# A nanobody against a bacterial multiubiquitin domain

A lysine stands where a loop of this target runs into a strand, offering a binder both a positive charge and a long hydrocarbon stem. Beside it lie a valine and several acidic side chains. The target is a multiubiquitin domain-containing protein from bacteria, possibly just one domain of it, and the binder is a 121-residue nanobody.

Target sequence: MPETETKESAEKRPHKFHIKIDRAEYTVTEKVMTGAELRHVPPMPIGADRDLFEVIPGKPDRLIGDTDGVEIHDGIRFFTAPRQINPGA

Starting nanobody: QVQLVESGGGLVQAGGSLRLSCAASGYISNILLMGWFRQAPGKEREGVAAMRISSGRPLYADSVKGRFTISRDKGKNTVYLQMDSLKPEDTATYYCAAYVDTDSSHASLHWGQGTQVTVSS

Backbone model:
């Protein structure tokens, strides 16, 4: 017998998640998104001059690299900040 | 569960090329993303390239863009990393990774065992 809701386990239709980036709200459909994918969620993509962070309630913000995967849940929040120059990256 | 097997690592002179492969097996219908990370001695593990499996859309770290190409075998859950114009700085253990959809709202990250790439000057 399935542990989860049978509809969810049998259906691969896109989930809708409401996410925030820099106080704007967006809808995405993937359970996991990379930093690069998240940067292209706004109509004007987030440029390489900015870092992307995940806000984690009660914990330090998490820096998200372009190829890092982020588990998406409804209400997840991100912000951007000017990137520190990092030699040798 | 998903199993990842890397191959294709080795020794190569600077300016040369290598092609890495990562074959996924097991319950592979739930793979969302596959990609490559690397870790050099004394450095943190860093992302290199990734692919959204549903679309085949590639993503690259800035340090490898224009030199490395991620691709896949459409009929198999195998991703490749074509590594051209290799530099000594590319020397690292390269790991395949996959994010796999679980039963509900979770995804899990799976790693291969790694394959060594050494670029000599």
């Amino acid at each position: 017998m399935p542990e989860t809701e049978t509809k969810e386990s049998a259906e691969k239709r896109p989930h809708k998640f409401h996410i925030k980036i820099d106080r704007a709200e967006y809808t995405v459909t993937e359970k996991v998104m990379t930093g690069a994918e998240l940067r292209h969620v706004p109509p004007m993509p987030i440029g390489a001059d900015r870092d992307l962070f995940e806000v984690i309630p009660g914990k330090p913000d998490r820096l998200i690299g372009d190829t890092d995967g982020v588990e998406i849940h409804d209400g997840i929040r991100f912000f951007t900040a000017p990137r520190q120059i990092n030699p040798g990256a | 569960q998903v199993q990842l097997v890397e191959s294709g690592g080795g020794l190569v002179q600077a300016g040369g090329s290598l092609r890495l492969s990562c074959a996924a097996s097991g319950y592979i219908s739930n793979i969302l993303l596959m990609g490559w990370f690397r870790q050099a001695p004394g450095k943190e593990r860093e992302g290199v390239a990734a692919m959204r499996i549903s679309s085949g859309r590639p993503l690259y770290a800035d340090s490898v863009k224009g030199r490395f190409t991620i691709s896949r075998d459409k009929g198999k859950n195998t991703v490749y990393l074509q590594m051209d114009s290799l530099k000594p700085e590319d020397t690292a253990t390269y790991y395949c990774a996959a994010y796999v959809d679980t039963d509900s709202s979770h995804a899990s990250l799976h790693w291969g065992q790694g394959t060594q790439v050494t670029v000599s000057s």

Every structure and outcome here is computed, with a prediction model's score judging each trial in place of an assay. Residues are numbered sequentially along each chain, not by an antibody convention. Each trial makes one or more swaps in the incumbent, the best design up to that point.

The lysine is the target's K31, and the valine is V32. At the start, the nanobody's CDR1 rests L32 and L33 against V32. CDR2 pairs R52 with the target's E30 and E37 and lays L59 across T34 and A36. From CDR3, Y99 covers the target's V32 and G69, while D101 forms a salt bridge with K31.

## The rim and the patch around target V32

Trial 1 swaps S to T at position 54, in CDR2, and S to D at position 105, in CDR3. The first serine grazes the target's E30, and the second lightly touches K31, E71 and I72. Predicted binding is essentially unchanged, and the starting design remains the incumbent. T54 makes no lasting contact, and D105 only brushes the target's H15 and K31. Both positions seem too peripheral for these swaps to matter.

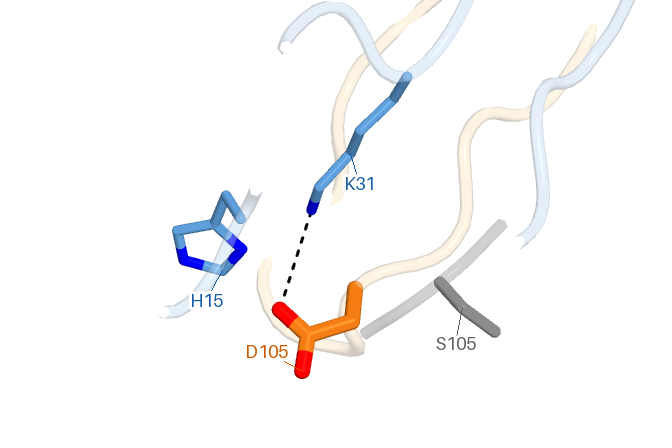
S to D at position 105 beside target H15 and K31, with the old side chain in gray, the new one in orange and target residues in blue. Each close-up shows one of several predicted models, with close polar atoms joined by dashes; the text counts only contacts that most of the models share.

Trial 2 swaps L to T at position 32 and L to M at position 33. Both CDR1 leucines lie against the target's V32, and L33 also reaches T34. The variant is far inferior by the score and is set aside. The model cannot place it on the target with confidence. Threonine is shorter and more polar than leucine, and methionine is more flexible, so either could loosen the nonpolar cover over the valine.

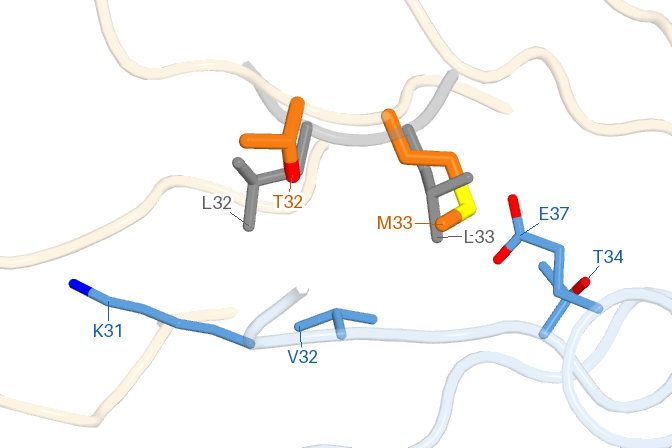
L to T at position 32 and L to M at position 33, near target K31, V32, T34 and E37.

Trial 3 makes one swap, Y to L at position 99. This CDR3 tyrosine rests on the target's V32 and G69 and hydrogen-bonds to the G69 backbone. Predicted binding is greatly reduced, and no reliable binding mode emerges. Hydrophobicity alone is evidently not enough here. Glycine has no side chain, so it leaves a stretch of backbone open to a flat ring, and leucine probably lacks the reach and shape to cover it.

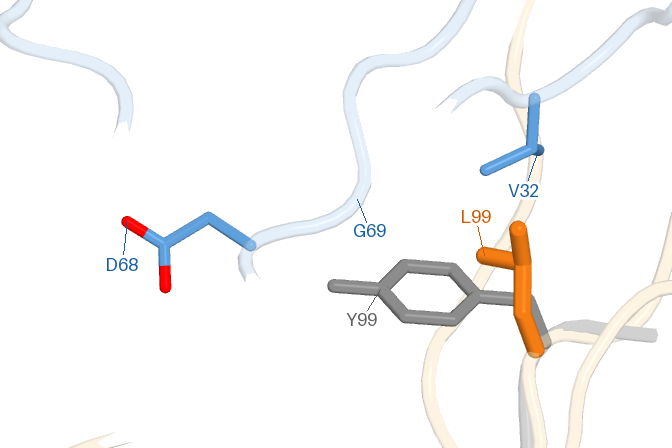
Y to L at position 99, overlaid on the incumbent's pose, with target V32, D68 and G69.

Trial 4 combines R to F at position 52, Y to P at position 99, D to G at position 103 and S to T at position 104. R52 makes salt bridges to the target's E30 and E37 and a hydrogen bond to the V32 backbone, and Y99 covers V32 and G69. D103 has no steady partner, while S104 has a backbone hydrogen bond with K31. By the score, this design is far inferior, and its position on the target is uncertain. Removing both the arginine's charge and the tyrosine's ring is a likely cause, although the four swaps cannot be separated.

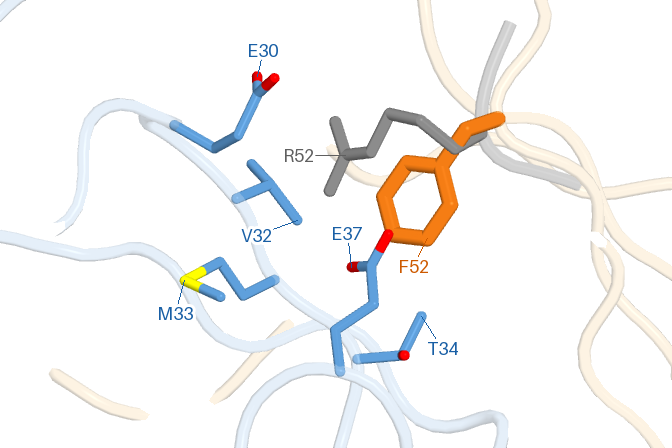
R to F at position 52, overlaid on the incumbent's pose, among target E30, V32, M33, T34 and E37.

## The outer loop positions and the central strand

Trial 5 swaps N to Q at position 30, in CDR1, and S to T at position 108, in CDR3. N30 just reaches the target's K12, and S108 has no regular contact. Predicted binding is improved, and this variant becomes the incumbent. Neither new residue holds on to the target. Elsewhere, the nanobody's framework D62 is no longer close to the target's D66, which may relieve some repulsion, but the contacts at the swapped positions do not explain the gain.

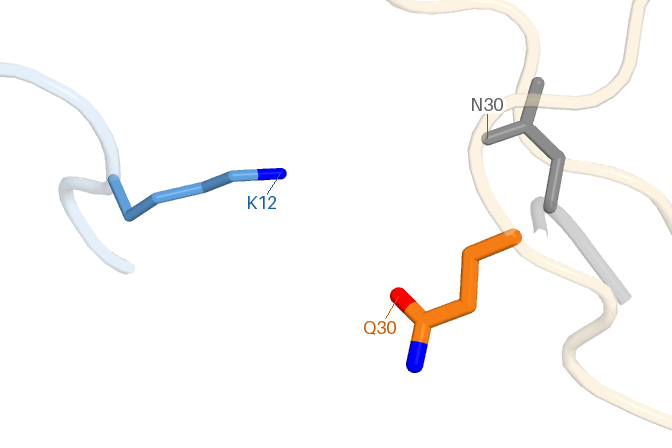
N to Q at position 30, with target K12.

Trial 6 swaps L to H at position 33, A to N at position 50, Y to K at position 99 and S to L at position 104. L33 sits against the target's V32 and T34, and A50 against T67. Y99 spans V32 and G69, and S104 skims H15 and K31. Predicted binding falls far below the incumbent's, with no trustworthy placement. Three closely packed side chains become polar or charged at once, which plausibly spoils the fit. The loss of the ring at 99 might be enough on its own.

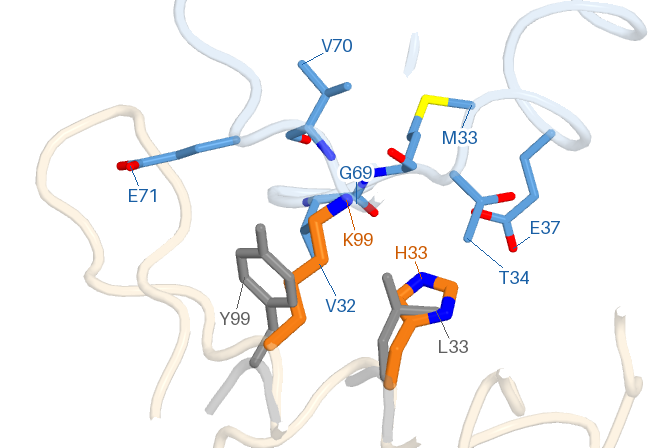
Y to K at position 99 and L to H at position 33, overlaid on the incumbent's pose, near target V32, T34, G69 and E71.

Trial 7 pairs R to Q at position 52 with S to E at position 105. R52 bridges the target's E30 and E37 and bonds to the V32 backbone, whereas S105 makes only glancing contact with K31. The result is far inferior by the score, and the model settles on no dependable complex. Glutamine can donate hydrogen bonds but has no charge to balance two glutamates. Since an acidic residue at 105 was tolerated in trial 1, the arginine swap is the stronger suspect.

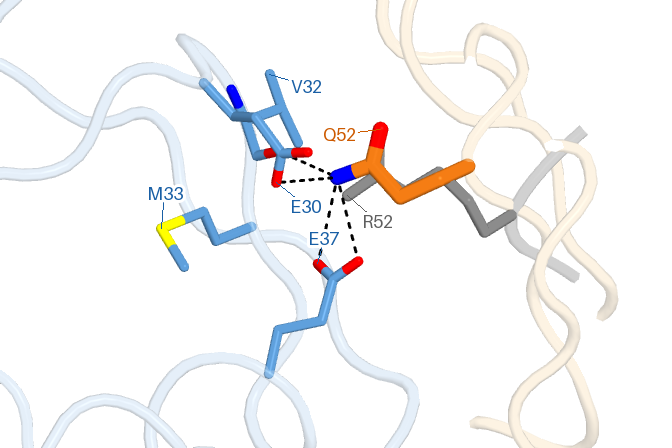
R to Q at position 52, with target E30, V32, M33 and E37.

Trial 8 swaps only Y to W at position 99, where the tyrosine lies over the target's V32 and G69 and bonds to the G69 backbone. The variant is superior by the score and takes over as the incumbent. W99 keeps the contact with V32 and G69 and extends it to E71. The bond to G69 disappears, as does the packing of nanobody R52 against target E30 and of nanobody H106 against target E71. The broader indole ring appears to more than repay these losses, which suggests that aromatic coverage matters more than the tyrosine's hydroxyl.

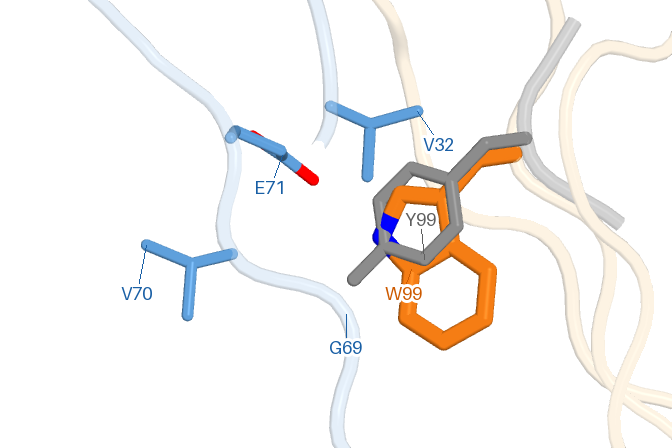
Y to W at position 99, against target V32, G69, V70 and E71.

## CDR3 between target K31 and E71

Trial 9 makes four swaps: R to D at position 57, D to S at position 101, T to V at position 102 and L to K at position 109. R57, in CDR2, and T102 have no steady contact. D101 lies along the target's K31 and forms a salt bridge with it, and L109 grazes E71. Predicted binding is improved, so all four swaps pass into the new incumbent.

S101 now hydrogen-bonds to the target's K31, and V102 brushes the same lysine. D57 stays clear of the target, and K109 comes near the like charge of target R62. Elsewhere, nanobody L32 gains contact with K31, and S105 settles against the target's H15 and F17. A closer fit of the loops may outweigh the lost salt bridge, but no single swap can be credited.

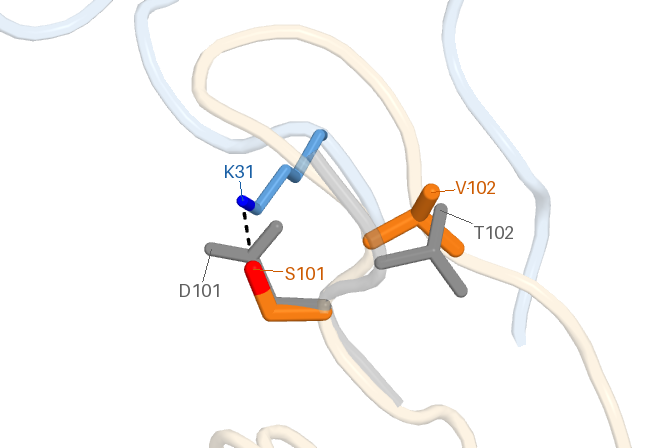
D to S at position 101 and T to V at position 102, beside target K31.

Trial 10 swaps W to Y at position 99 and S to D at position 101, restoring both starting residues. In the incumbent, W99 covers the target's V32, G69 and E71 and now also hydrogen-bonds to E71, while S101 bonds to K31. This variant is inferior by the score and is not kept. Y99 touches the same three residues but bonds to the G69 backbone, D101 recovers its salt bridge, and nanobody K109 gains a backbone hydrogen bond with E71. These polar contacts apparently do not make up for the smaller ring, though the aspartate could also contribute to the drop.

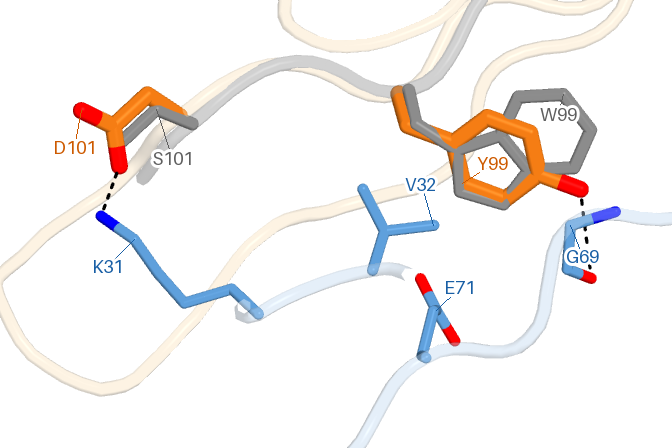
W to Y at position 99 and S to D at position 101, with target K31, V32, G69 and E71.

Trial 11 swaps D to S at position 103, which in the incumbent has a backbone hydrogen bond with the target's K31. The score shows no real difference, and D103 stays. Serine makes the same bond, as one might expect of a contact made through the main chain.

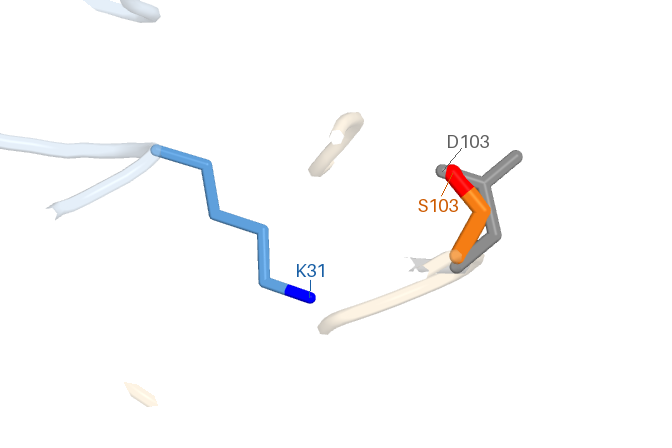
D to S at position 103, next to target K31.

Trial 12 makes the swap of W to Y at position 99 by itself, removing the indole that covers the target's V32, G69 and E71 and bonds to E71. Predicted binding is reduced, and the incumbent stands. As in trial 10, tyrosine contacts all three residues and bonds to the G69 backbone, and nanobody K109 picks up its backbone bond with E71. Tryptophan is thus favored over tyrosine in two different backgrounds, probably for its larger surface and perhaps here for its bond to the glutamate.

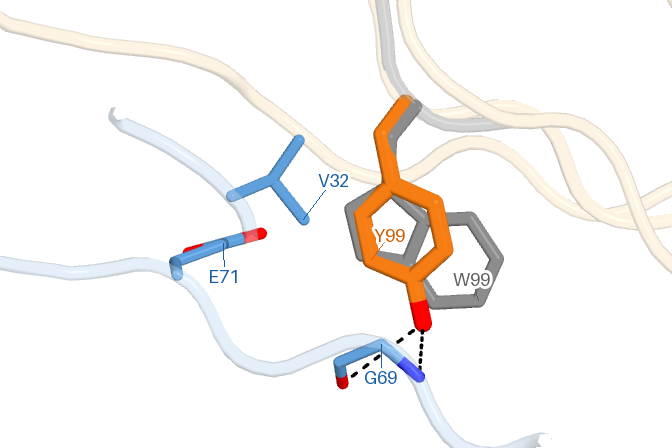
W to Y at position 99, over target V32, G69 and E71.

## The CDR3 tip and the pocket of loops around target K31

Trial 13 swaps S to D at position 104, a residue in faint contact with the target's H15 and K31. The variant is about level with the incumbent by the score and is not adopted. D104 touches the same pair just as lightly. A negative charge near a lysine seems to add little when the two form no salt bridge.

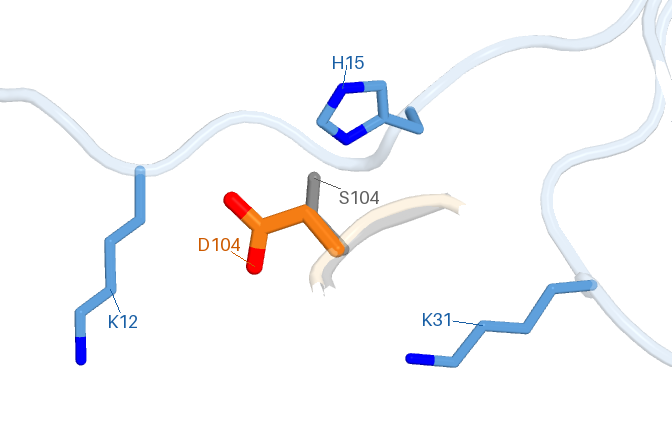
S to D at position 104, near target K12, H15 and K31.

Trial 14 joins S to D at position 104 with S to T at position 105. S104 skims the target's H15 and K31, and S105 rests against H15 and F17. Predicted binding is effectively unchanged, leaving the incumbent in place. T105 preserves both contacts, and D104 this time forms a salt bridge with the target's K12. Ion pairs at the edge of an interface compete with water, which may be why this one brings no clear gain.

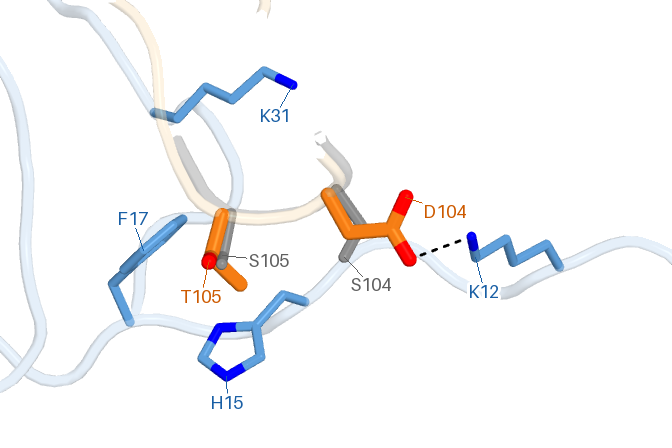
S to D at position 104 and S to T at position 105, with target K12, H15, F17 and K31.

Trial 15 swaps S to R at position 101 and A to P at position 107. Both small residues meet the target's K31, the serine through a hydrogen bond and the alanine through packing. Predicted binding is sharply reduced, and the model finds no convincing way to seat the variant. Arginine brings bulk and a like charge to the lysine, while proline restricts the loop's backbone. Either could be responsible.

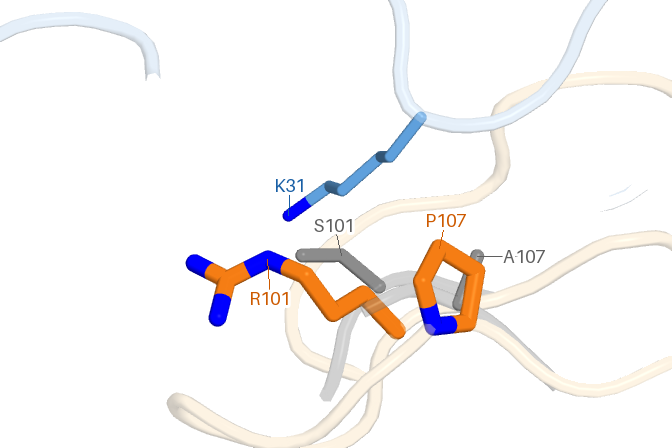
S to R at position 101 and A to P at position 107, overlaid on the incumbent's pose, around target K31.

Trial 16 combines D to S at position 103 with S to D at position 104, shifting a negative charge one place along the loop. D103 has its backbone bond with the target's K31, and S104 lightly touches H15 and K31. The score hardly distinguishes the variant from the incumbent, which is retained. Both sets of contacts persist, so the exact location of this charge seems unimportant.

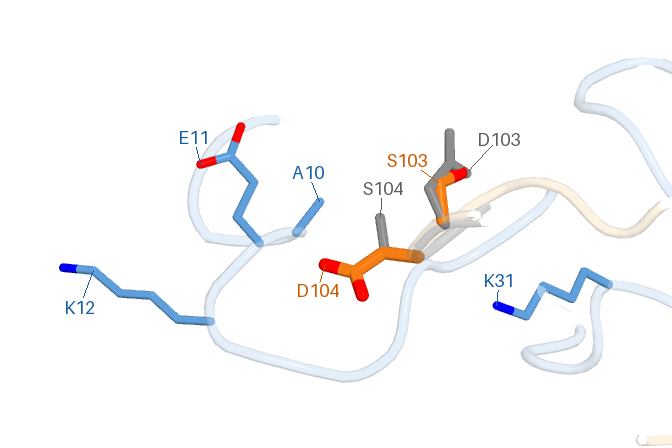
D to S at position 103 and S to D at position 104, with target A10, E11, K12 and K31.

Trial 17 swaps L to P at position 32, L to F at position 33, D to S at position 103 and A to Q at position 107. L32 lies against the target's K31 and V32, and L33 against V32 and T34. D103 bonds to K31 through the backbone, and A107 nestles beside that lysine. The design is inferior by the score, by a wide margin, and cannot be docked with confidence. Serine at 103 was harmless alone, which points to the other three swaps. Proline may distort CDR1, and phenylalanine and glutamine may crowd spaces that fit smaller residues.

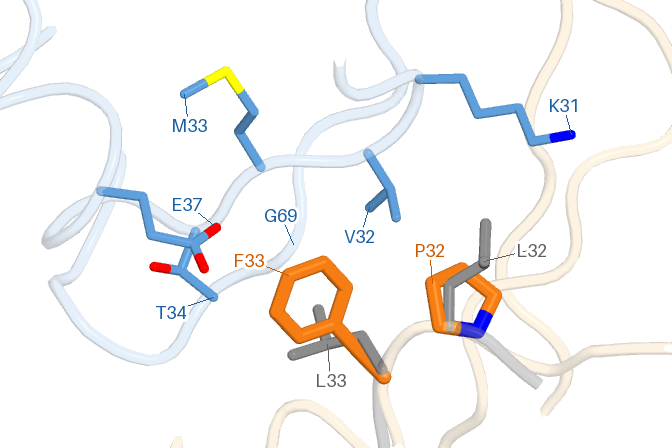
L to P at position 32 and L to F at position 33, overlaid on the incumbent's pose, near target K31, V32, T34 and G69.

Trial 18 swaps H to T at position 106. This histidine bonded to the target's E71 in the starting design, but in the incumbent it only grazes K31. Predicted binding stays much the same, and H106 is kept. Threonine makes the same slight contact, suggesting that the position now contributes little.

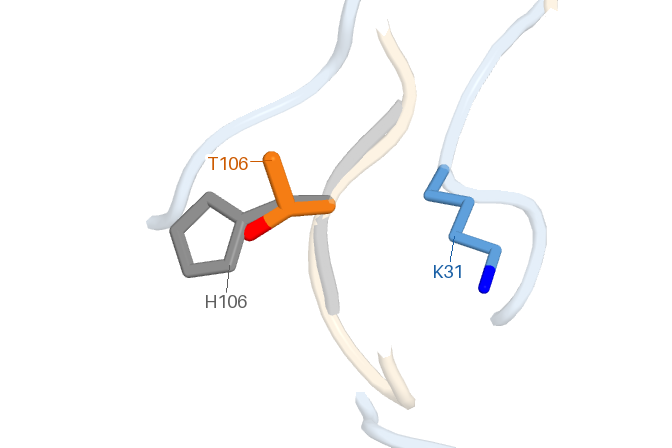
H to T at position 106, with target K31.

Trial 19 swaps S to Y at position 101 and K to R at position 109. S101 hydrogen-bonds to the target's K31, and K109 sits near the target's R62. Predicted binding is greatly reduced, and the variant is dropped. Y101 lies against K31 without the hydrogen bond, and R109 still faces a like charge. Nanobody R52 regains its packing against target E30, but D103 loses its backbone bond with K31, and S105 leaves H15 and F17. The bulky ring probably pushes the CDR3 tip away, though the arginine's share is not isolated.

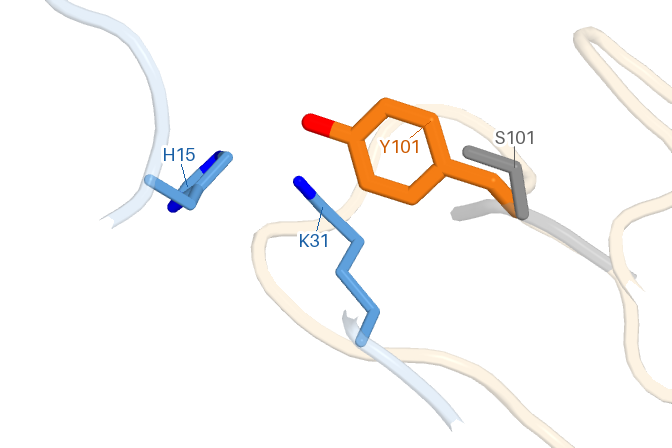
S to Y at position 101, beside target H15 and K31.

## The whole interface

The best design overall is the one from trial 9, which is far superior to the start by the score and has a confidently predicted interface. It carries Q30 and T108 from trial 5, W99 from trial 8, and D57, S101, V102 and K109 from trial 9.

Final nanobody: QVQLVESGGGLVQAGGSLRLSCAASGYISQILLMGWFRQAPGKEREGVAAMRISSGDPLYADSVKGRFTISRDKGKNTVYLQMDSLKPEDTATYYCAAWVSVDSSHATKHWGQGTQVTVSS

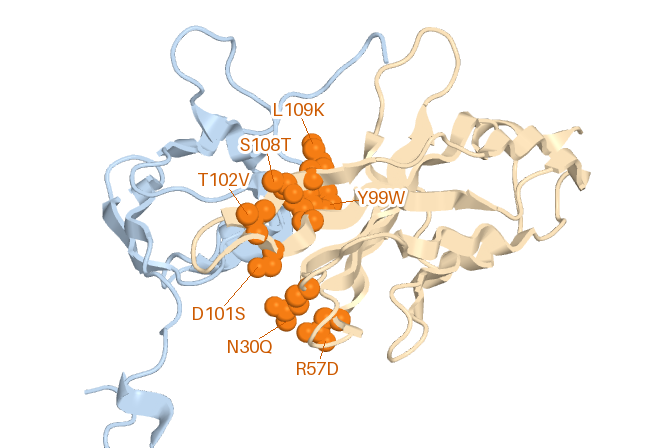
The final complex, with the target in pale blue, the nanobody in pale orange and the side chains that differ from the start as orange spheres.

The predictions favor a large aromatic residue at nanobody position 99, spanning the target's V32, G69 and E71. This is the best-isolated preference: tryptophan is superior to tyrosine, and leucine is far inferior. They also favor keeping L32 and L33 over the target's V32, and R52 between its E30 and E37. Every variant that replaces one of these three fares badly, although always alongside other swaps. Nanobody F37, A50 and L59 complete the modelled packing against the target's D68, T67, and T34 and A36, respectively.

Around the target's K31, the predictions favor small side chains, with serine at nanobody position 101 and alanine at 107, and a salt bridge is not required. Positions 103 to 106 accept the small polar or acidic swaps tried there without clear gain, with serine or threonine at 105 resting against the target's H15 and F17. The changes to avoid, as far as these predictions go, are removing the ring at 99, neutralizing 52, disturbing the CDR1 leucines, and crowding the target's lysine with bulky or positively charged side chains.